The target is a Streptomyces protein containing a pyridoxamine 5'-phosphate oxidase N-terminal domain. Its site consisted of a helix near the start of the chain and neighbouring loops, and the binder was a 118-residue nanobody.

Target sequence: MNEPGPAVLLRLAEEKNVWLCTVRPDGSAHVTPVWFVYQSSRWWIGSDHSSVKVRNIGKEPRVSLALEDGRFPVVAEGDALLVRDGFPHGVVTAFEQKYGWDVSAPTGPGSKRVLLEVHVRRWLLAGTAQ

Starting nanobody: EVQLVESGGGLVQPGGSLRLSCAASGYTFSDLVMGWYRQAPGKGREFVAAISVTSITLYADSVKGRFTISRDNSKNTVYLQMNSLRAEDTAVYYCAAPRRRRTEFDYWGQGTQVTVSS

A model of the two together, with the target as the first chain:
Amino acid sequence: MNEPGPAVLLRLAEEKNVWLCTVRPDGSAHVTPVWFVYQSSRWWIGSDHSSVKVRNIGKEPRVSLALEDGRFPVVAEGDALLVRDGFPHGVVTAFEQKYGWDVSAPTGPGSKRVLLEVHVRRWLLAGTAQ
Amino acid sequence: EVQLVESGGGLVQPGGSLRLSCAASGYTFSDLVMGWYRQAPGKGREFVAAISVTSITLYADSVKGRFTISRDNSKNTVYLQMNSLRAEDTAVYYCAAPRRRRTEFDYWGQGTQVTVSS
């Protein structure tokens, strides 16, 4: 239920972008593309502390994640936790290896980084766009 | 259509090495994750190793450090180098691809026998 098979794990390692769906305070959907790593049975996503997705998750932690190729869908539904400091070393290393990027580094003055730690409740792997 | 044909199996002593090959045919090979599974007598198939289109690899804990998966896209071939072989590695080894959904391995070769025995 919570662990996908080897084929999905390699797609998560290979594919660069995921669409993140969060819920706004008024109940409307917000969808934005993000970078991610999948490690320790969690999705990890870096963000600025003031982003729309961080504000949404602060009020409603349920999220959905979808890889880009709707012909061979990989969708996860789960709960996001906000990690504001103490980023796991293995996660920071994984972002550097995958993207050449320090997920913990502020993007400018006044910027603070947050990690989204997504605990998957359900994988949706069936179907295809038609 | 993708066809998967394994070769390189045989009888080897404990501590020995074998290299398995899987020749894949079809115009979609370059965008397929490829994998190896094995099945010992009286057991279900178990995952051994997989490799992504850009050679990111994944191994079962039981073979990590001893087995190496690789691919040569110019030859449509996937390899499994098996070193430090043990009796518990005795099995039929299957090459596999996640062709239909790309989320589970659902396309298989016929298998090649590996026997590790004194």

Numbering runs sequentially along each chain, not by an antibody scheme. Every swap was in the nanobody, mostly in its binding loops, CDR1 to CDR3. All structures and effects on binding came from computation, not experiment.

## Trial 1: positions 58 and 105

p.Leu58Tyr + p.Phe105Ser was predicted to weaken binding greatly. In the starting design, CDR2's Leu58 lay against target Pro6, Leu9 and Leu10, and CDR3's Phe105 covered target Pro6 and Ala7. The variant could not be placed reliably. Both swaps brought hydroxyls to a nonpolar patch, a plausible mismatch.

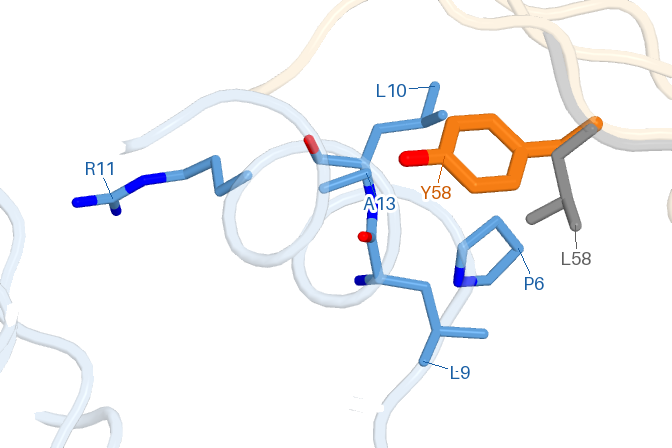
p.Leu58Tyr is laid onto the earlier pose near Pro6, Leu9 and Leu10, with the old side chain gray, the new one orange and target residues blue. Throughout, dashed lines are the polar contacts of just the one model drawn; the text goes by what most predictions agree on, which may be fewer bonds.

## Trial 2: positions 56 and 57

p.Ile56Ala + p.Thr57Glu underperformed badly in silico, leaving no dependable pose. In CDR2, Ile56 had rested on target Ala13 and Glu14, while Thr57 only grazed target Leu10. Alanine offers less surface, and glutamate might be repelled by Glu14.

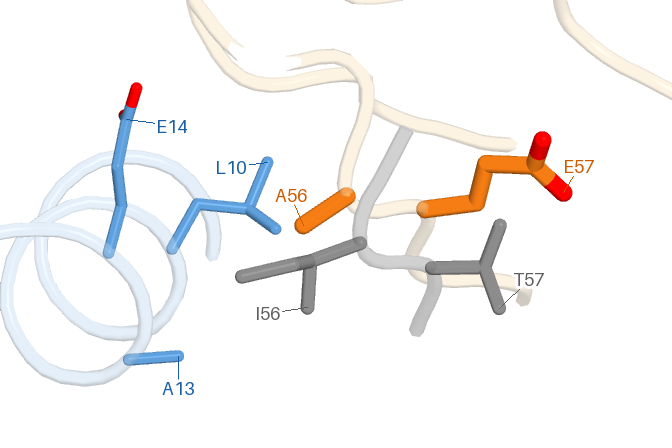
p.Ile56Ala + p.Thr57Glu is shown with target Leu10, Ala13 and Glu14.

## Trial 3: positions 103 and 105

With p.Thr103Phe + p.Phe105Ile, predicted binding weakened sharply. CDR3's Thr103 had touched target Val8, and the new arrangement was too uncertain to read. A ring may have been too bulky there, or isoleucine a poor replacement for Phe105's flat face.

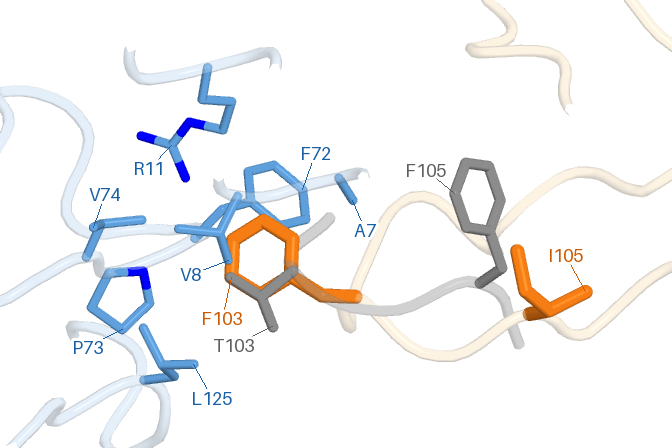
p.Thr103Phe + p.Phe105Ile is shown with target Ala7, Val8, Arg11 and Phe72.

## Trial 4: positions 52 and 56

p.Ser52Val + p.Ile56Leu fell far behind the start in silico and gave no trustworthy pose. CDR2's Ser52 had touched target Leu10 and hydrogen-bonded to target Glu14. Valine is larger and lacks the hydroxyl, so crowding was possible, though leucine also changed the shape at 56.

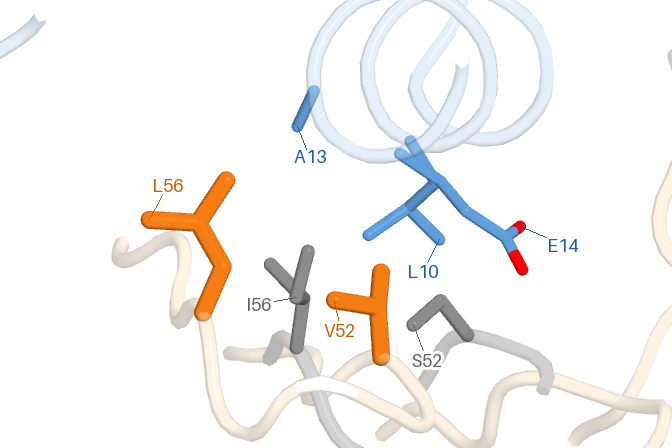
p.Ser52Val + p.Ile56Leu is shown with target Leu10, Ala13 and Glu14.

## Trial 5: positions 33 and 58

Much weaker binding was predicted for p.Val33Ile + p.Leu58Ala. CDR1's Val33 had contacted target Leu10, whereas Ile33 met target Arg11. Ala58 kept target Leu10 but lost Pro6 and Leu9, which probably left that hydrophobic patch poorly covered.

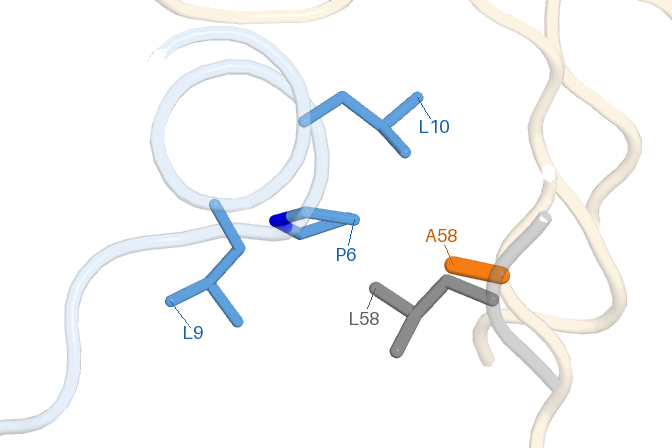
p.Leu58Ala is shown with target Pro6, Leu9 and Leu10.

## Trial 6: positions 58 and 103

p.Leu58Arg + p.Thr103Ile underperformed heavily in silico, and its placement was unresolved. Arginine brought a charge to the position facing the target's nonpolar patch, while isoleucine removed a hydroxyl beside target Val8. Either could have been responsible.

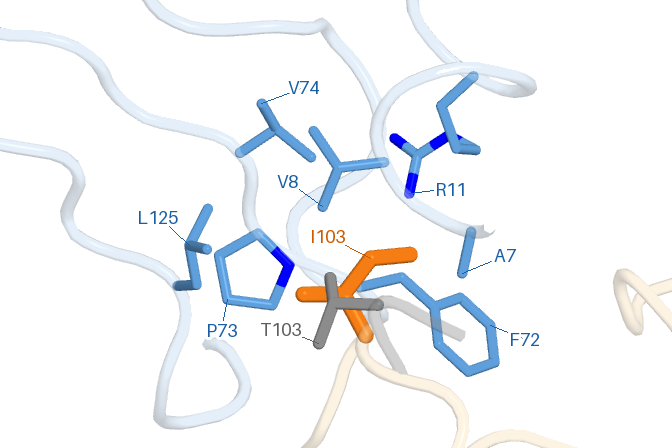
p.Thr103Ile is shown with target Val8, Arg11, Pro73 and Leu125.

## Trial 7: positions 53 and 102

p.Val53Ile + p.Arg102Tyr left predicted binding essentially unchanged, so the start was retained. CDR2's Ile53 met target Glu14 more fully than valine had. CDR3's Arg102 had touched target Phe72, close to the like charge of target Arg71, whereas Tyr102 lay against target Leu125 and Ala126. Binder Asp31 gained a salt bridge to Arg71, and binder Val33 and Pro98 reached target Ala7 and Phe72, respectively. The additions brought no net benefit.

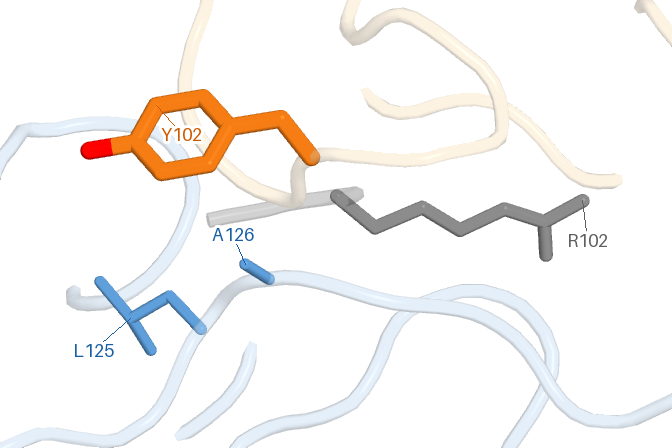
p.Arg102Tyr is shown with target Leu125 and Ala126, with the old binder laid onto the new pose.

## Trial 8: positions 33 and 102

p.Val33Trp + p.Arg102Ile was predicted to weaken binding severely, and no credible pose emerged. Tryptophan may have overfilled the space beside target Leo10's side chain, or the shorter isoleucine may have missed target Phe72.

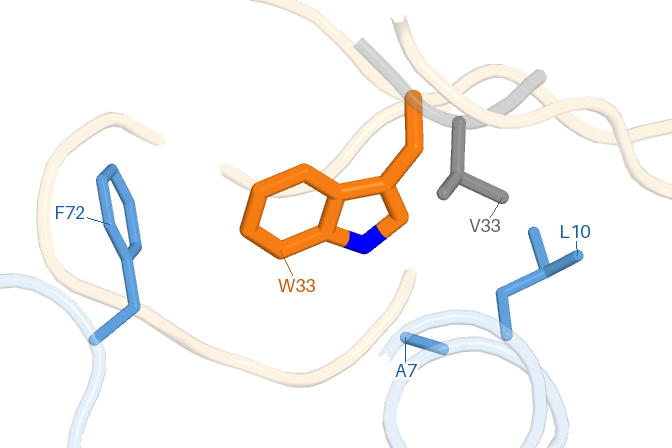
p.Val33Trp is shown with target Ala7, Leu10 and Phe72.

## Trial 9: positions 102 and 104

p.Arg102Lys + p.Glu104Ile underperformed the start in silico. Lys102 kept the positive charge and the contact with target Phe72, and CDR3 position 104 only skimmed target Ala7, before and after. These contacts did not explain the decline.

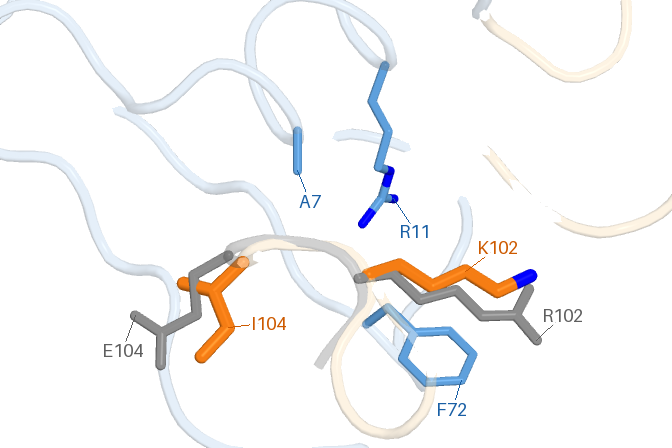
p.Arg102Lys + p.Glu104Ile is shown with target Ala7, Arg11 and Phe72.

## Trial 10: positions 52 and 103

p.Ser52Gly + p.Thr103Asn was predicted to strengthen binding and became the best design so far. Gly52 gave up the serine's hydrogen bond, barely reaching target Leu10 and Glu14. Asn103 stayed against target Val8 and added hydrogen bonds to target Arg11 and the backbone of target Pro73 and Leu125. An amide can both donate and accept, which suits this polar pocket, and glycine may have let CDR2 settle closer. Both swaps were carried forward, their contributions unseparated.

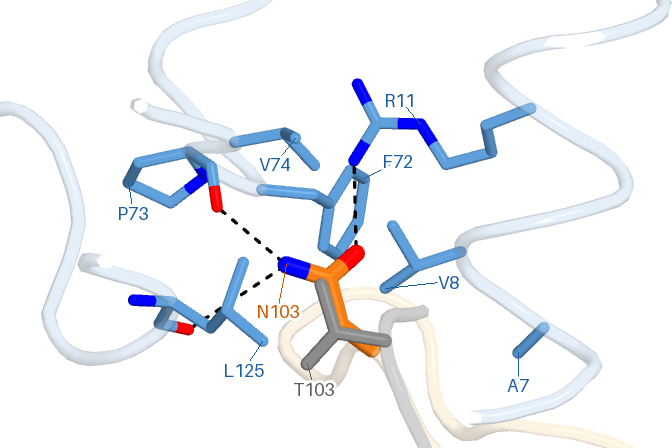
p.Thr103Asn is shown with target Val8, Arg11, Pro73 and Leu125.

## Trial 11: positions 58 and 103

In silico, p.Leu58Met + p.Asn103Phe greatly underperformed the best design so far. Met58 preserved leucine's contacts, but Phe103 traded the asparagine's hydrogen bonds and its contact with target Val8 for packing against target Leu125. That loss seemed the likelier cause. New contacts, from binder Asp31 to target Arg71 and binder Val33 to target Ala7, did not compensate.

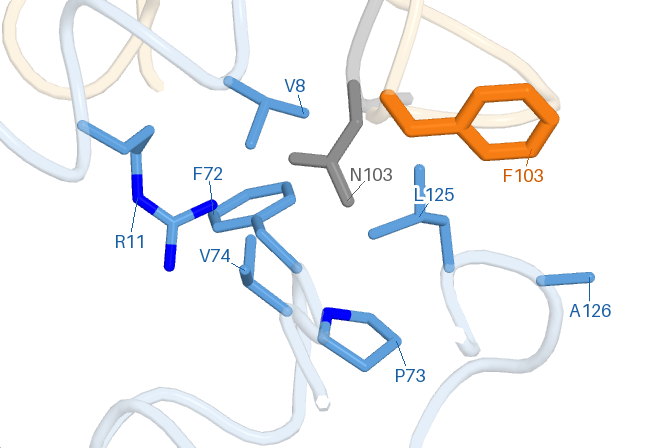
p.Asn103Phe is shown with target Val8, Arg11, Pro73 and Leu125.

## Trial 12: positions 52 and 101

Predicted binding weakened with p.Gly52Ser + p.Arg101Tyr. Ser52 regained its hydrogen bond to target Glu14. CDR3's Arg101 had lacked a stable partner, whereas Tyr101 reached target Arg71, Phe72 and Thr128. However, binder Val53 lost its backbone hydrogen bond to Glu14, and binder Asn103 its bond to the backbone of target Leu125, suggesting that the loops had shifted.

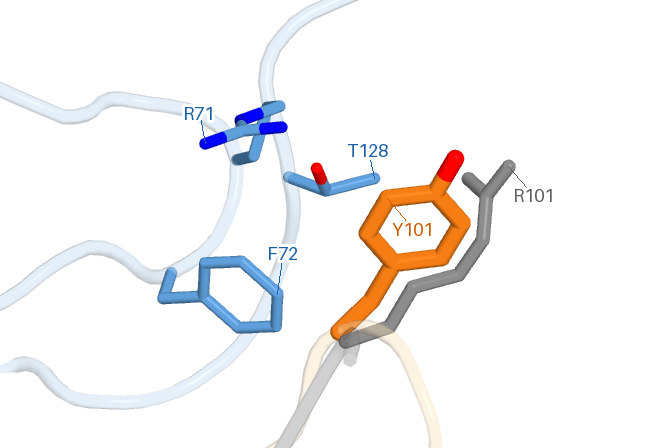
p.Arg101Tyr is shown with target Arg71, Phe72 and Thr128.

## Trial 13: positions 33 and 104

p.Val33Gln + p.Glu104Ile outperformed the best design so far in silico, and both swaps were kept. Gln33 retained the contact with target Leu10, added one with target Ala7 and hydrogen-bonded to Ala7's backbone. Glutamine suits such a spot, with a nonpolar stem and a polar tip. Ile104 remained at the fringe of Ala7, so Gln33 was the likelier contributor, though it was never tested alone.

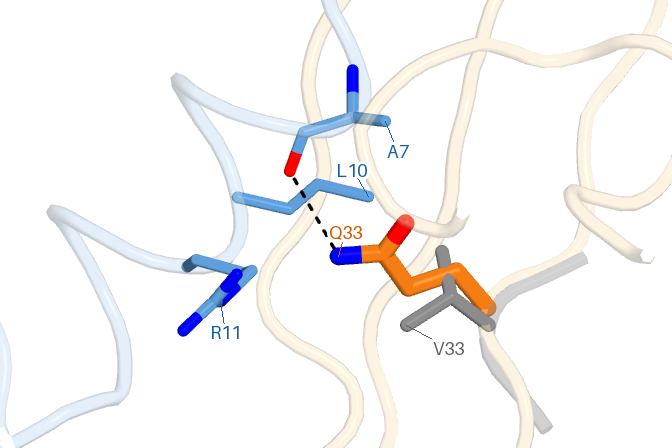
p.Val33Gln is shown with target Ala7, Leu10 and Arg11.

## Trial 14: positions 52 and 53

p.Gly52Ser + p.Val53Tyr was predicted to weaken binding relative to the new best design so far. Ser52 again hydrogen-bonded to target Glu14 and Tyr53 leaned against it, but the backbone bonds from binder positions 53 and 54 to Glu14 disappeared. As in trial 12, serine may have displaced the loop's backbone.

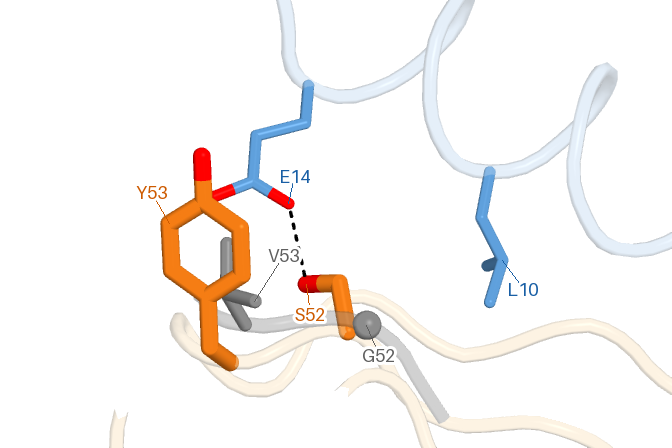
p.Gly52Ser + p.Val53Tyr is shown with target Leu10 and Glu14.

## Trial 15: positions 53 and 54

p.Val53Tyr + p.Thr54Ser underperformed in silico. Tyr53 kept the backbone bond to target Glu14 and added packing, while CDR2's Ser54 reproduced threonine's contacts with that residue. The contacts offered no explanation for the drop.

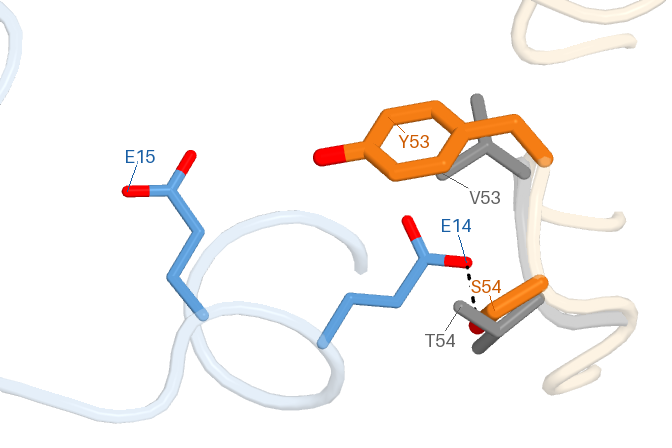
p.Val53Tyr + p.Thr54Ser is shown with target Glu14 and Glu15.

## Trial 16: positions 52 and 102

A large loss of binding was predicted for p.Gly52His + p.Arg102Trp, which could not be positioned with confidence. Histidine may have crowded the gap beside target Leu10 and Glu14, and tryptophan may have fitted poorly near target Phe72.

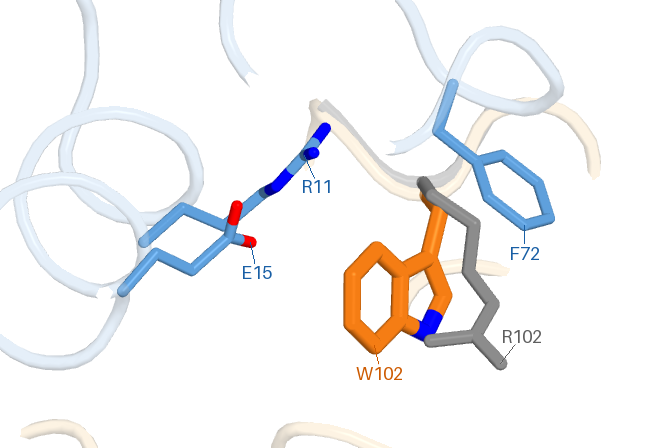
p.Arg102Trp is shown with target Arg11, Glu15 and Phe72.

## Trial 17: positions 51 and 102

p.Ile51Tyr + p.Arg102Asp underperformed the best design so far in silico. CDR2 position 51 only brushed target Leu10 with either side chain. The short Asp102 scarcely reached target Phe72, and binder Ile56 lost target Ala13, so reduced packing was a plausible cause.

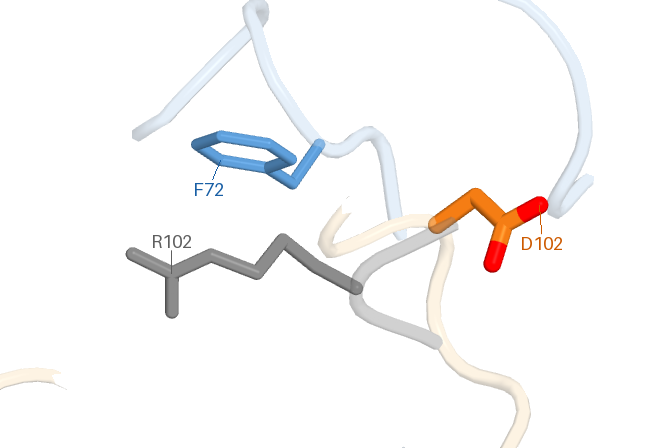
p.Arg102Asp is shown with target Phe72.

## The resulting design

The overall best came from trial 13 and carried p.Val33Gln + p.Ser52Gly + p.Thr103Asn + p.Glu104Ile. It outperformed the start in silico, with a confidently modelled interface.

Final nanobody: EVQLVESGGGLVQPGGSLRLSCAASGYTFSDLQMGWYRQAPGKGREFVAAIGVTSITLYADSVKGRFTISRDNSKNTVYLQMNSLRAEDTAVYYCAAPRRRRNIFDYWGQGTQVTVSS

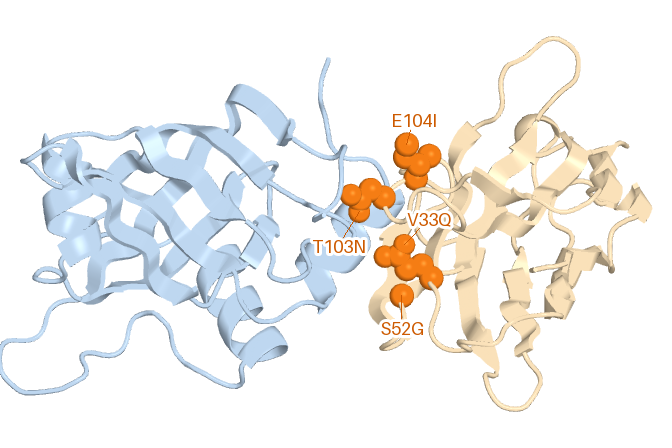
The whole final complex is shown with the target pale blue, the binder pale orange and side chains that differ from the start as orange spheres.

The predictions favored hydrophobic cover for the target helix: binder Leu58 over Pro6, Leu9 and Leu10, framework Phe47 over Pro6, Phe105 over Pro6 and Ala7, and Ile56 over Ala13 and Glu14. They also favored amides at binder positions 33 and 103, bonding to the backbone of target Ala7 and to target Arg11 and the Pro73 backbone, respectively. Target Glu14 was held by the backbone of binder Val53 and Thr54 and by the threonine hydroxyl, with glycine at 52 apparently leaving room. Binder Arg102 rested against target Phe72, although a variant with tyrosine there performed comparably.

Because swaps came in pairs, the cautions remain inferences. The predictions argued against replacing binder Ile56, Leu58 or Phe105, placing bulky rings at 33, 52 or 103, and gaining peripheral contacts at the expense of backbone hydrogen bonds.